# Interface edits in a nanobody against an EthD domain-containing protein

Target, an EthD domain-containing protein: MIKSVSLLFRNPSLSPEEFRAYWEDVHAPLVKKLLPGLIHYCGSFPVPGADTSPHGEAIDCDGIVELGWPDMATMNRDMASPAFNTPEREASSARLMDISRTKVRIVEQVDVDLGG

Starting nanobody, numbered sequentially along the chain: QVQLVESGGGLVQAGGSLRLSCAASGRTDSIFVMGWFRQAPGKERDIVAAITLLSDEGYYADSVKGRFTISRDNAKNTVYLQMNSLKPEDTAVYYCNAGDAFGLGTNNPDSWGQGTQVTVSS

Predicted structure:
Amino acid sequence: MIKSVSLLFRNPSLSPEEFRAYWEDVHAPLVKKLLPGLIHYCGSFPVPGADTSPHGEAIDCDGIVELGWPDMATMNRDMASPAFNTPEREASSARLMDISRTKVRIVEQVDVDLGG
Amino acid sequence: QVQLVESGGGLVQAGGSLRLSCAASGRTDSIFVMGWFRQAPGKERDIVAAITLLSDEGYYADSVKGRFTISRDNAKNTVYLQMNSLKPEDTAVYYCNAGDAFGLGTNNPDSWGQGTQVTVSS
């Protein structure tokens, strides 16, 4: 599986709770509709009070979003498609996040069997 | 800041060909996708073709599929639009747009070039 892993920083106009709710209720449903090749889509949000970097630079993002495709060709077709590249989708992204701070990595997922 | 410069427009007779270029400069390391749009007089700016900088395969609007080919040269931070079998309805100002991993920047004025005129006479 080929994935886009994004560190998202909330739009300053949103509280953390508003950021998560907007992603869950508005943004993710829109993106899901516009990227028909996806086989994986999830968001991970910080657990309140569970800071994880007491001795180093904290990862201070407001969410981690993963989009997954079967292969590079399917990802590139979706990401270049006119259906995905619309003013509506772009406006939704800007309402949700501070795009200038966002960091993205394209990765290959390796699964470890947890069979025991 | 990204700067985009389109070139290669001009006057051509129907059935002819043109090749447009869009050279990106400045902060180009965040560019993931580039696209061509066109705007005829009195009409909205419509997508024509797009390509990610990780693929040799472009995406096309139905009206140009089979006639236009988008391509990229990452070493030059440049995308091209080869336009064949041109028709009068292809007459428009053609604009280049650059976007990041979240898609093209159509709502950002800084993500557009200044445009190049293509005129196809019958």

All structures and binding outcomes reported here were computed, and none was measured.

## 1. D100Y+L104K

On a first look, D100Y+L104K seemed to hurt predicted binding severely. In the binder's CDR3, D100 had grazed target I99, while L104 had rested against target N85 and hydrogen-bonded to it through the backbone. The variant could not be placed reliably on the target, so the effects of removing a negative charge and adding a positive one remained unresolved. The starting design was retained.

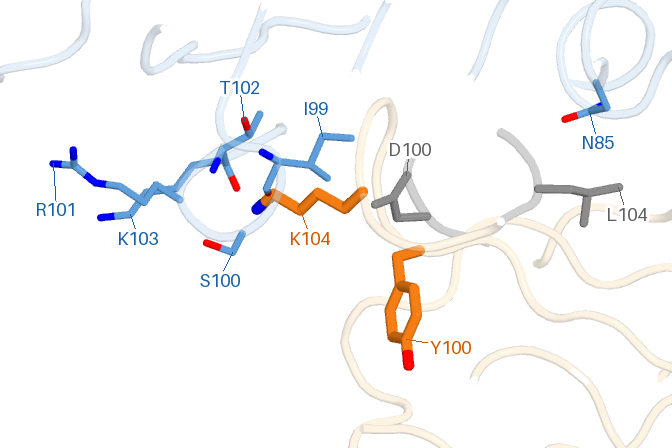
D100Y+L104K overlaid on the earlier pose near target N85 and I99, with old side chains gray, new ones orange and target residues blue. Throughout, dashed lines are the polar contacts of just the one model drawn; some don't hold up in repeat predictions, and the text doesn't count them.

## 2. A50Q

A50Q was predicted to give a much worse binder than the starting design and was dropped. The methyl group of A50, in CDR2, had sat against target A80. No dependable complex emerged with glutamine, possibly because a longer, polar side chain did not fit this close contact.

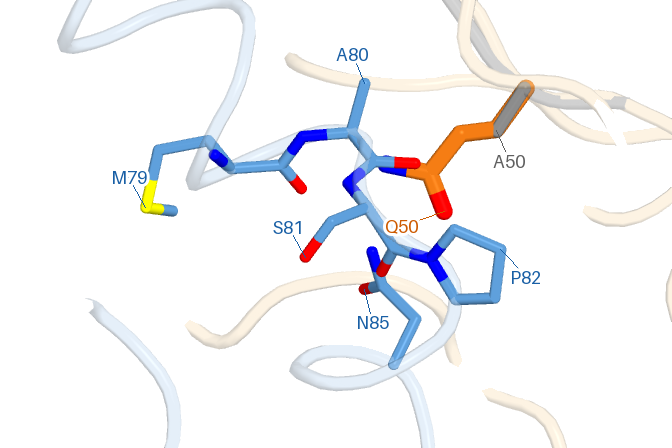
A50Q overlaid on the earlier pose beside target M79, A80 and P82.

## 3. S55G+G103N

All told, the S55G+G103N variant was predicted to bind more weakly than the starting design, which was kept. S55 in CDR2 had contacted target N76, and G103 in CDR3 had lain just within reach of target M79, F84, N85 and R89. The variant's placement was uncertain. Asparagine may have crowded the space around position 103, but the two edits were not separated.

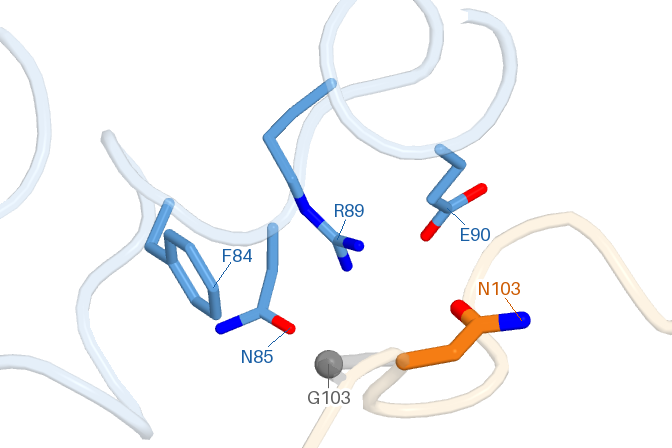
G103N with target F84, N85, R89 and E90.

## 4. S55G+G105R

The modeled complex suggested that S55G+G105R greatly tightened binding relative to the starting design. In CDR3, G105 had only brushed target E90, whereas R105 reached target I99. G55 kept only a faint contact with target N76, binder L54 lost target M72, and binder Y59 lost target S81 and P82.

Arginine's long aliphatic stem may have supplied useful nonpolar contact, although neither edit was tested alone. Both were carried forward in the best design so far.

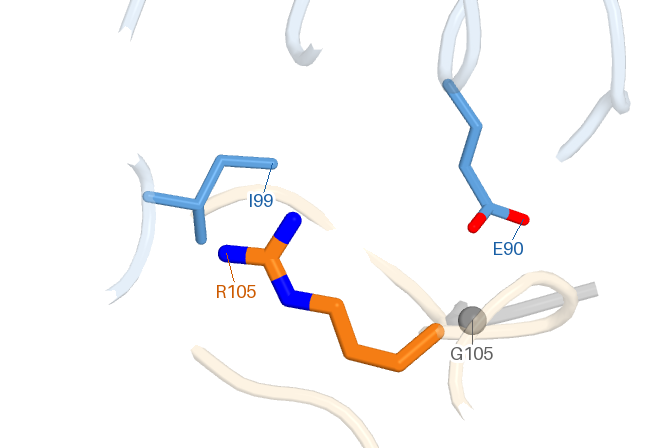
G105R with target E90 and I99.

## 5. Y59W

Y59W appeared to hurt predicted binding relative to the best design so far and was not kept. In CDR2, tyrosine had lain against target R77 and A80, while tryptophan covered target A80, S81 and P82. Binder L54 and N107 gained contacts with target M72 and P87, respectively, but binder R105 lost target I99. The larger ring may have shifted the binder unfavorably.

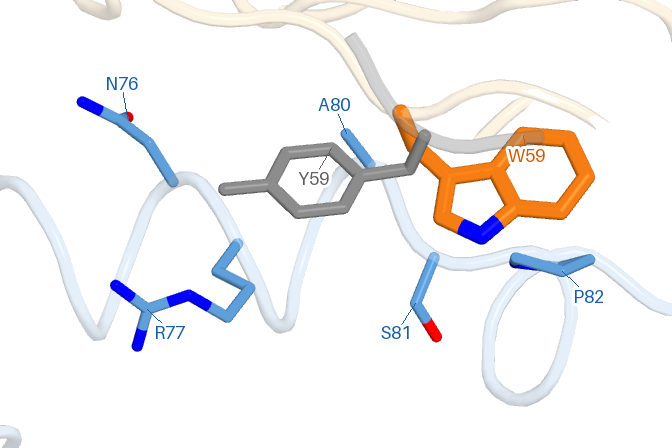
Y59W with target R77, A80, S81 and P82.

## 6. F102Y+G103W

F102Y+G103W gave what was expected to be a far worse binder and was discarded. In CDR3, F102 had nestled among target S6, L8, M97, T102 and V104, with a backbone hydrogen bond to target R89. The variant had no reliable binding geometry. Either a hydroxyl in this largely nonpolar pocket or a bulky ring replacing the adjacent glycine could have been responsible.

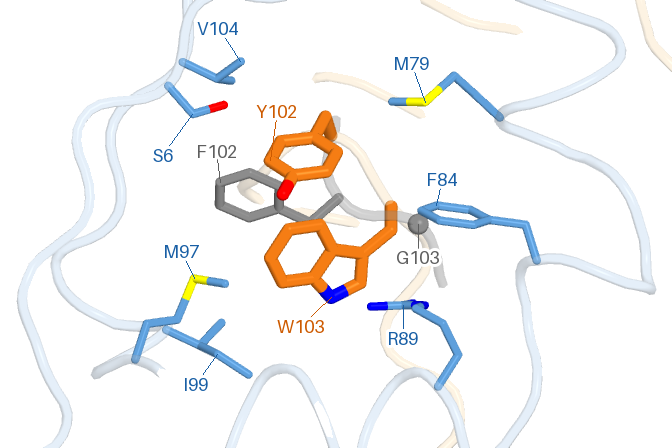
F102Y+G103W with target S6, M79, F84, R89, M97 and V104.

## 7. T106R

Overall, the T106R variant was predicted to bind more strongly and became the best design so far. This CDR3 position kept its backbone hydrogen bond to target E90 but lost threonine's side-chain bond to it. Arginine instead bonded to the backbone of target N85 and leaned on target P87, suggesting that longer reach helped. Binder L54 also gained contact with target M72, and binder N107 with target P87.

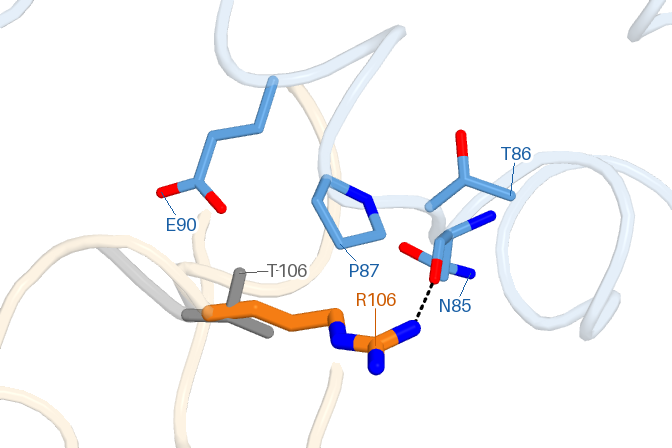
T106R with target N85, T86, P87 and E90.

## 8. Y59N+R106Q

Modeling indicated that Y59N+R106Q tightened binding further, and both edits were carried forward. N59 preserved tyrosine's hydrogen bond to the backbone of target R77, while its packing moved from target N76, R77 and A80 to A80, S81 and P82. Q106 retained arginine's contacts and added target T86, and binder T52 gained target M79.

The contacts at position 106 thus appeared not to need a positive charge, although the gain could not be assigned to either edit.

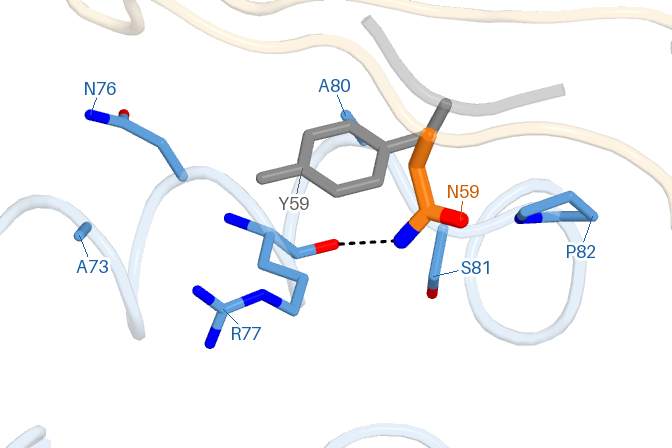
Y59N with target N76, R77, A80, S81 and P82.

## 9. F32W+L104G

F32W+L104G seemed to impair computed binding and was not adopted. In CDR1, F32 had touched target M79, whereas tryptophan met target I106 instead. G104 kept the backbone hydrogen bond to target N85 and added one to target R89, but lost leucine's packing against N85. The displaced aromatic contact or a more flexible CDR3 may have outweighed the new bond.

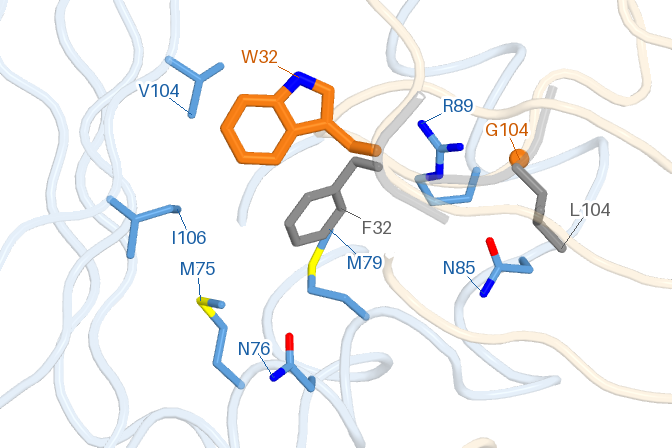
F32W+L104G with target M79, N85, R89 and I106.

## 10. F32A+N107T

F32A+N107T was probably neutral for predicted binding, leaving the best design so far unchanged. A32 lost target M79 and made no consistent contact. In CDR3, T107 gave up asparagine's hydrogen bond and packing with target P87, but kept the contacts with target E90 and added a side-chain bond there. The edits may each have mattered little or may have offset one another.

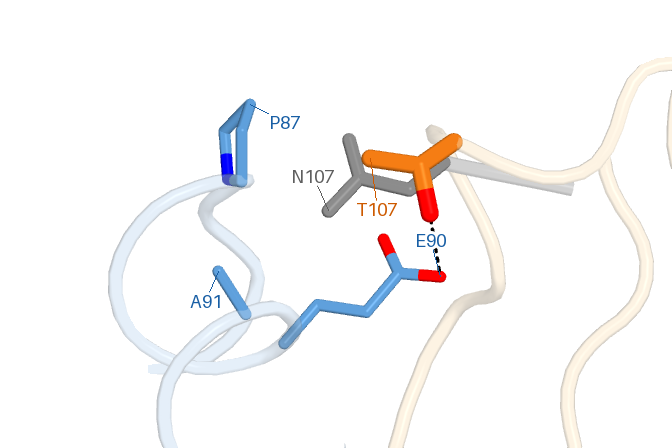
N107T with target P87, E90 and A91.

## 11. A50P

All told, the A50P variant was expected to bind far more weakly and was rejected. Proline kept the contact with target A80 and added target P82, so the contacts did not explain the loss. Its constrained ring and missing backbone NH may have disturbed the binder strand leading into the CDR2 loop.

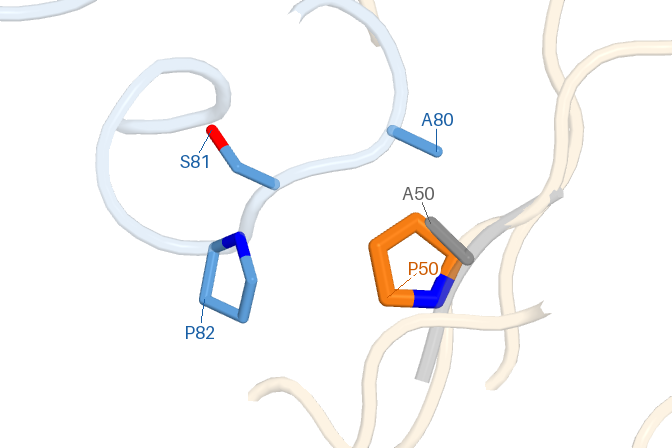
A50P with target A80, S81 and P82.

## 12. G55H+L104V

The modeled complex suggested that G55H+L104V loosened binding, and neither edit was kept. H55 lay against target A73 and N76, where glycine had made little contact, and V104 reproduced leucine's interactions with target N85. However, binder T52 lost target M79, and binder N107 no longer packed against target P87. Added bulk at 55 or branching near the backbone at 104 may have unsettled these neighbors.

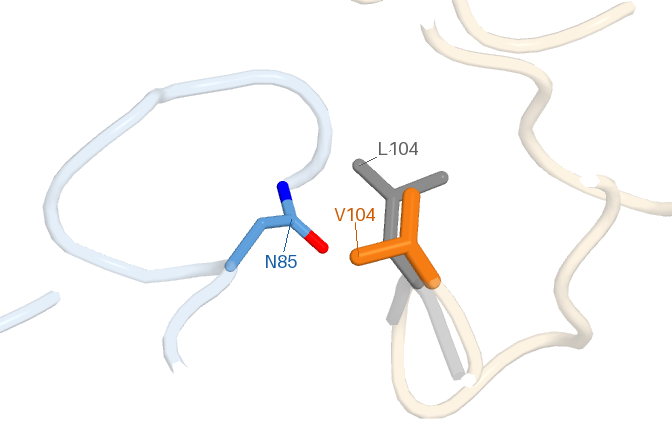
L104V with target N85.

## 13. R105P+Q106V

R105P+Q106V appeared to damage predicted binding badly and was discarded. In the best design so far, R105 formed a salt bridge with target E90, and Q106 hydrogen-bonded to the backbone of target N85. No trustworthy arrangement was obtained for the variant. Neither new side chain could supply those polar interactions, and proline may also have distorted CDR3.

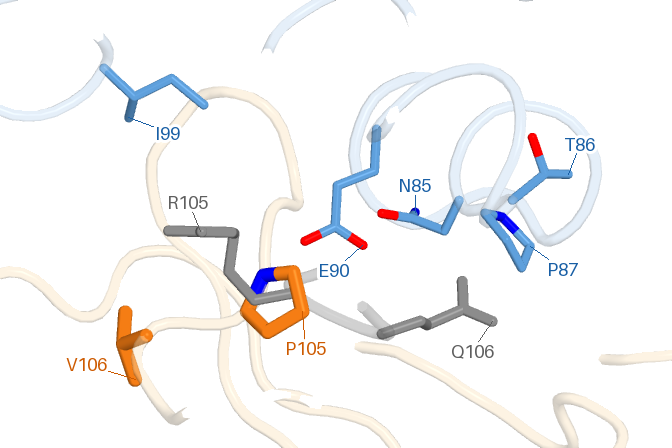
R105P+Q106V overlaid on the earlier pose near target N85, T86, P87 and E90.

## 14. L104Q

L104Q was predicted to make a much poorer binder and was not retained. Glutamine left target N85, hydrogen-bonding to target S93 and contacting target I99 instead. Binder I47 gained target N85, and binder G103 gained a backbone bond to target R89. However, binder T52 lost target M79, binder N59 lost target P82, and binder Q106 lost its bond to target N85. Such widespread change from a single edit suggested that leucine helped seat both CDR2 and CDR3.

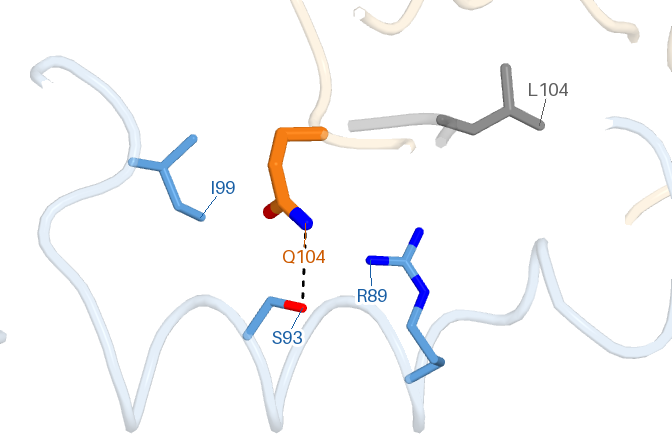
L104Q near target R89, S93 and I99, with the old binder overlaid on the new pose.

## 15. I51R+L104D

Taken together, I51R+L104D yielded far weaker computed binding, and the pair was dropped. I51 in CDR2 had only skimmed target A80, while L104 had engaged target N85. The variant could not be positioned with confidence. The loss was consistent with poor tolerance of polar side chains at 104, but arginine at 51 might also have disrupted the binder's own packing.

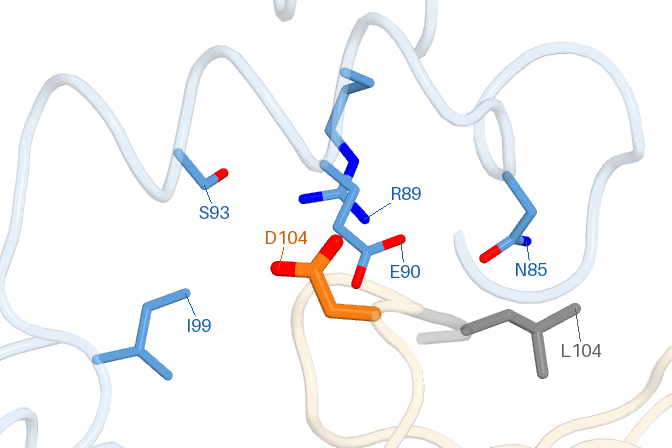
L104D overlaid on the earlier pose near target N85, R89 and E90.

## 16. L54T+G55Q

Modeling suggested that L54T+G55Q greatly loosened binding, so the best design so far stood. In CDR2, L54 had rested on target M72 and made a backbone hydrogen bond to target N76. Both new side chains bonded to N76, Q55 lay against target A73 and N76, and binder V33 gained target A80. However, the M72 contact disappeared, as did that between binder T52 and target M79. The polar bonds may have been poor substitutes for packing against these methionines.

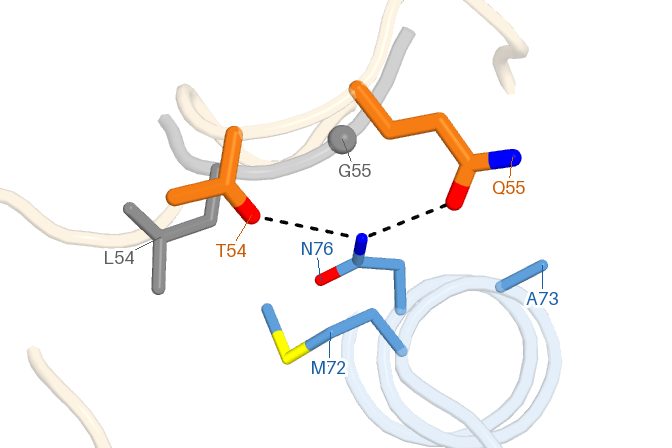
L54T+G55Q with target M72, A73 and N76.

## 17. F32L+R105N

F32L+R105N seemed to reduce predicted binding and was set aside. L32 scarcely reached target M79, and the shorter, neutral N105 replaced the salt bridge to target E90 with a marginal contact. Binder T52 lost target M79, binder Q106 lost target T86, and binder N107 lost its bond to the backbone of target P87. The missing charge pair was a plausible cause but was not isolated.

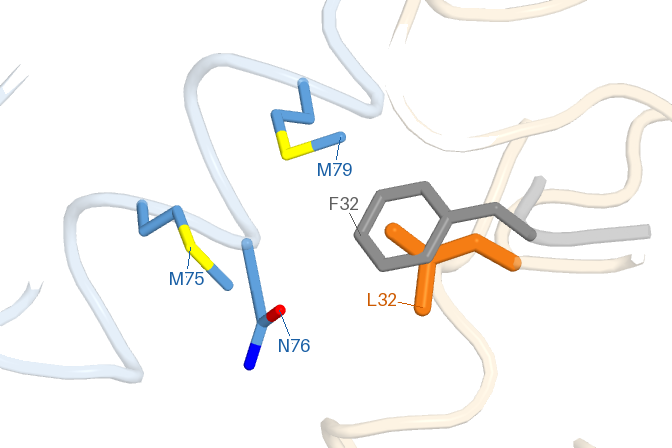
F32L with target M75, N76 and M79.

## 18. N59D

N59D was most likely a neutral change in modeled binding and was not carried forward. Aspartate, similar in size to asparagine, kept the packing against target A80, S81 and P82 but lost the hydrogen bond to the backbone of target R77. That bond therefore appeared dispensable, unless the new negative charge compensated for it.

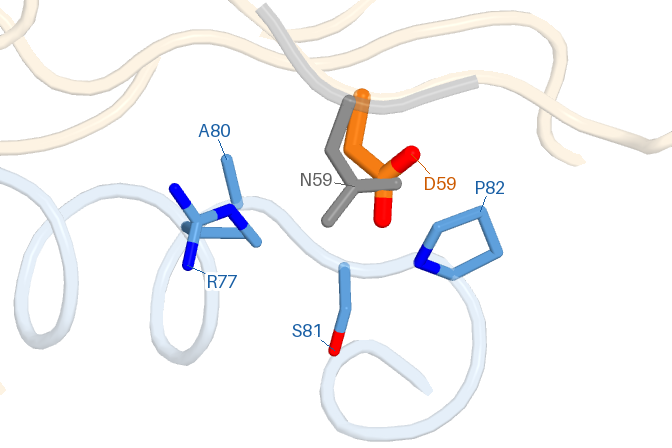
N59D with target R77, A80, S81 and P82.

## Final design and target preferences

The best design overall was variant 8, which carried S55G+Y59N+G105R+T106Q relative to the start. It was predicted to bind far better than the starting nanobody, and its interface was modeled with confidence.

Final sequence: QVQLVESGGGLVQAGGSLRLSCAASGRTDSIFVMGWFRQAPGKERDIVAAITLLGDEGNYADSVKGRFTISRDNAKNTVYLQMNSLKPEDTAVYYCNAGDAFGLRQNNPDSWGQGTQVTVSS

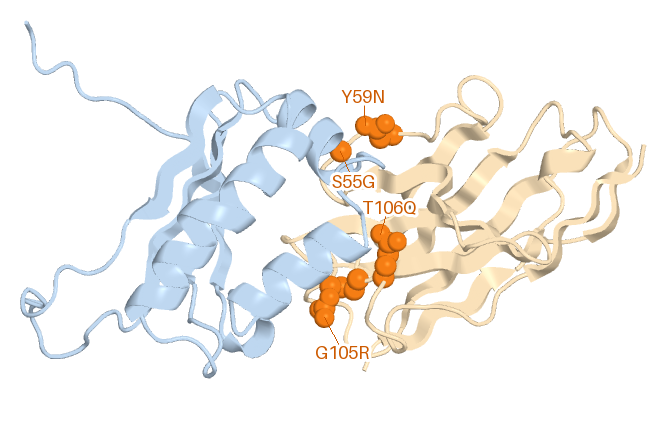
The whole final complex, with the target pale blue, the binder pale orange and side chains that differ from the start as orange spheres.

The predictions favored a binder CDR3 with a nonpolar segment followed by a polar one. A101 met target V104, F102 occupied the pocket around target L8, M97 and V104, position 103 remained glycine, and L104 lay against target N85. Next came a long, positive side chain at 105 near target E90 and a long hydrogen-bond donor at 106, glutamine or arginine, reaching the backbone of target N85. A small polar residue at 107 also engaged target E90.

Elsewhere, the favored binder kept a small A50 against target A80, T52 bonded to target N76, and nonpolar I47 and L54 against target P82 and M72, respectively. It carried glycine at 55 and a compact polar residue at 59, where asparagine and aspartate fared alike. Binder F32 touched target M79 but was replaceable in one paired edit.

Single edits argued against glutamine or proline at 50, tryptophan at 59 and glutamine at 104. Paired edits argued less directly against the other replacements tried for L104, larger residues at 102 and 103, polar residues replacing L54 and G55, and removal of R105. New hydrogen bonds did not reliably improve predicted binding when existing packing was lost.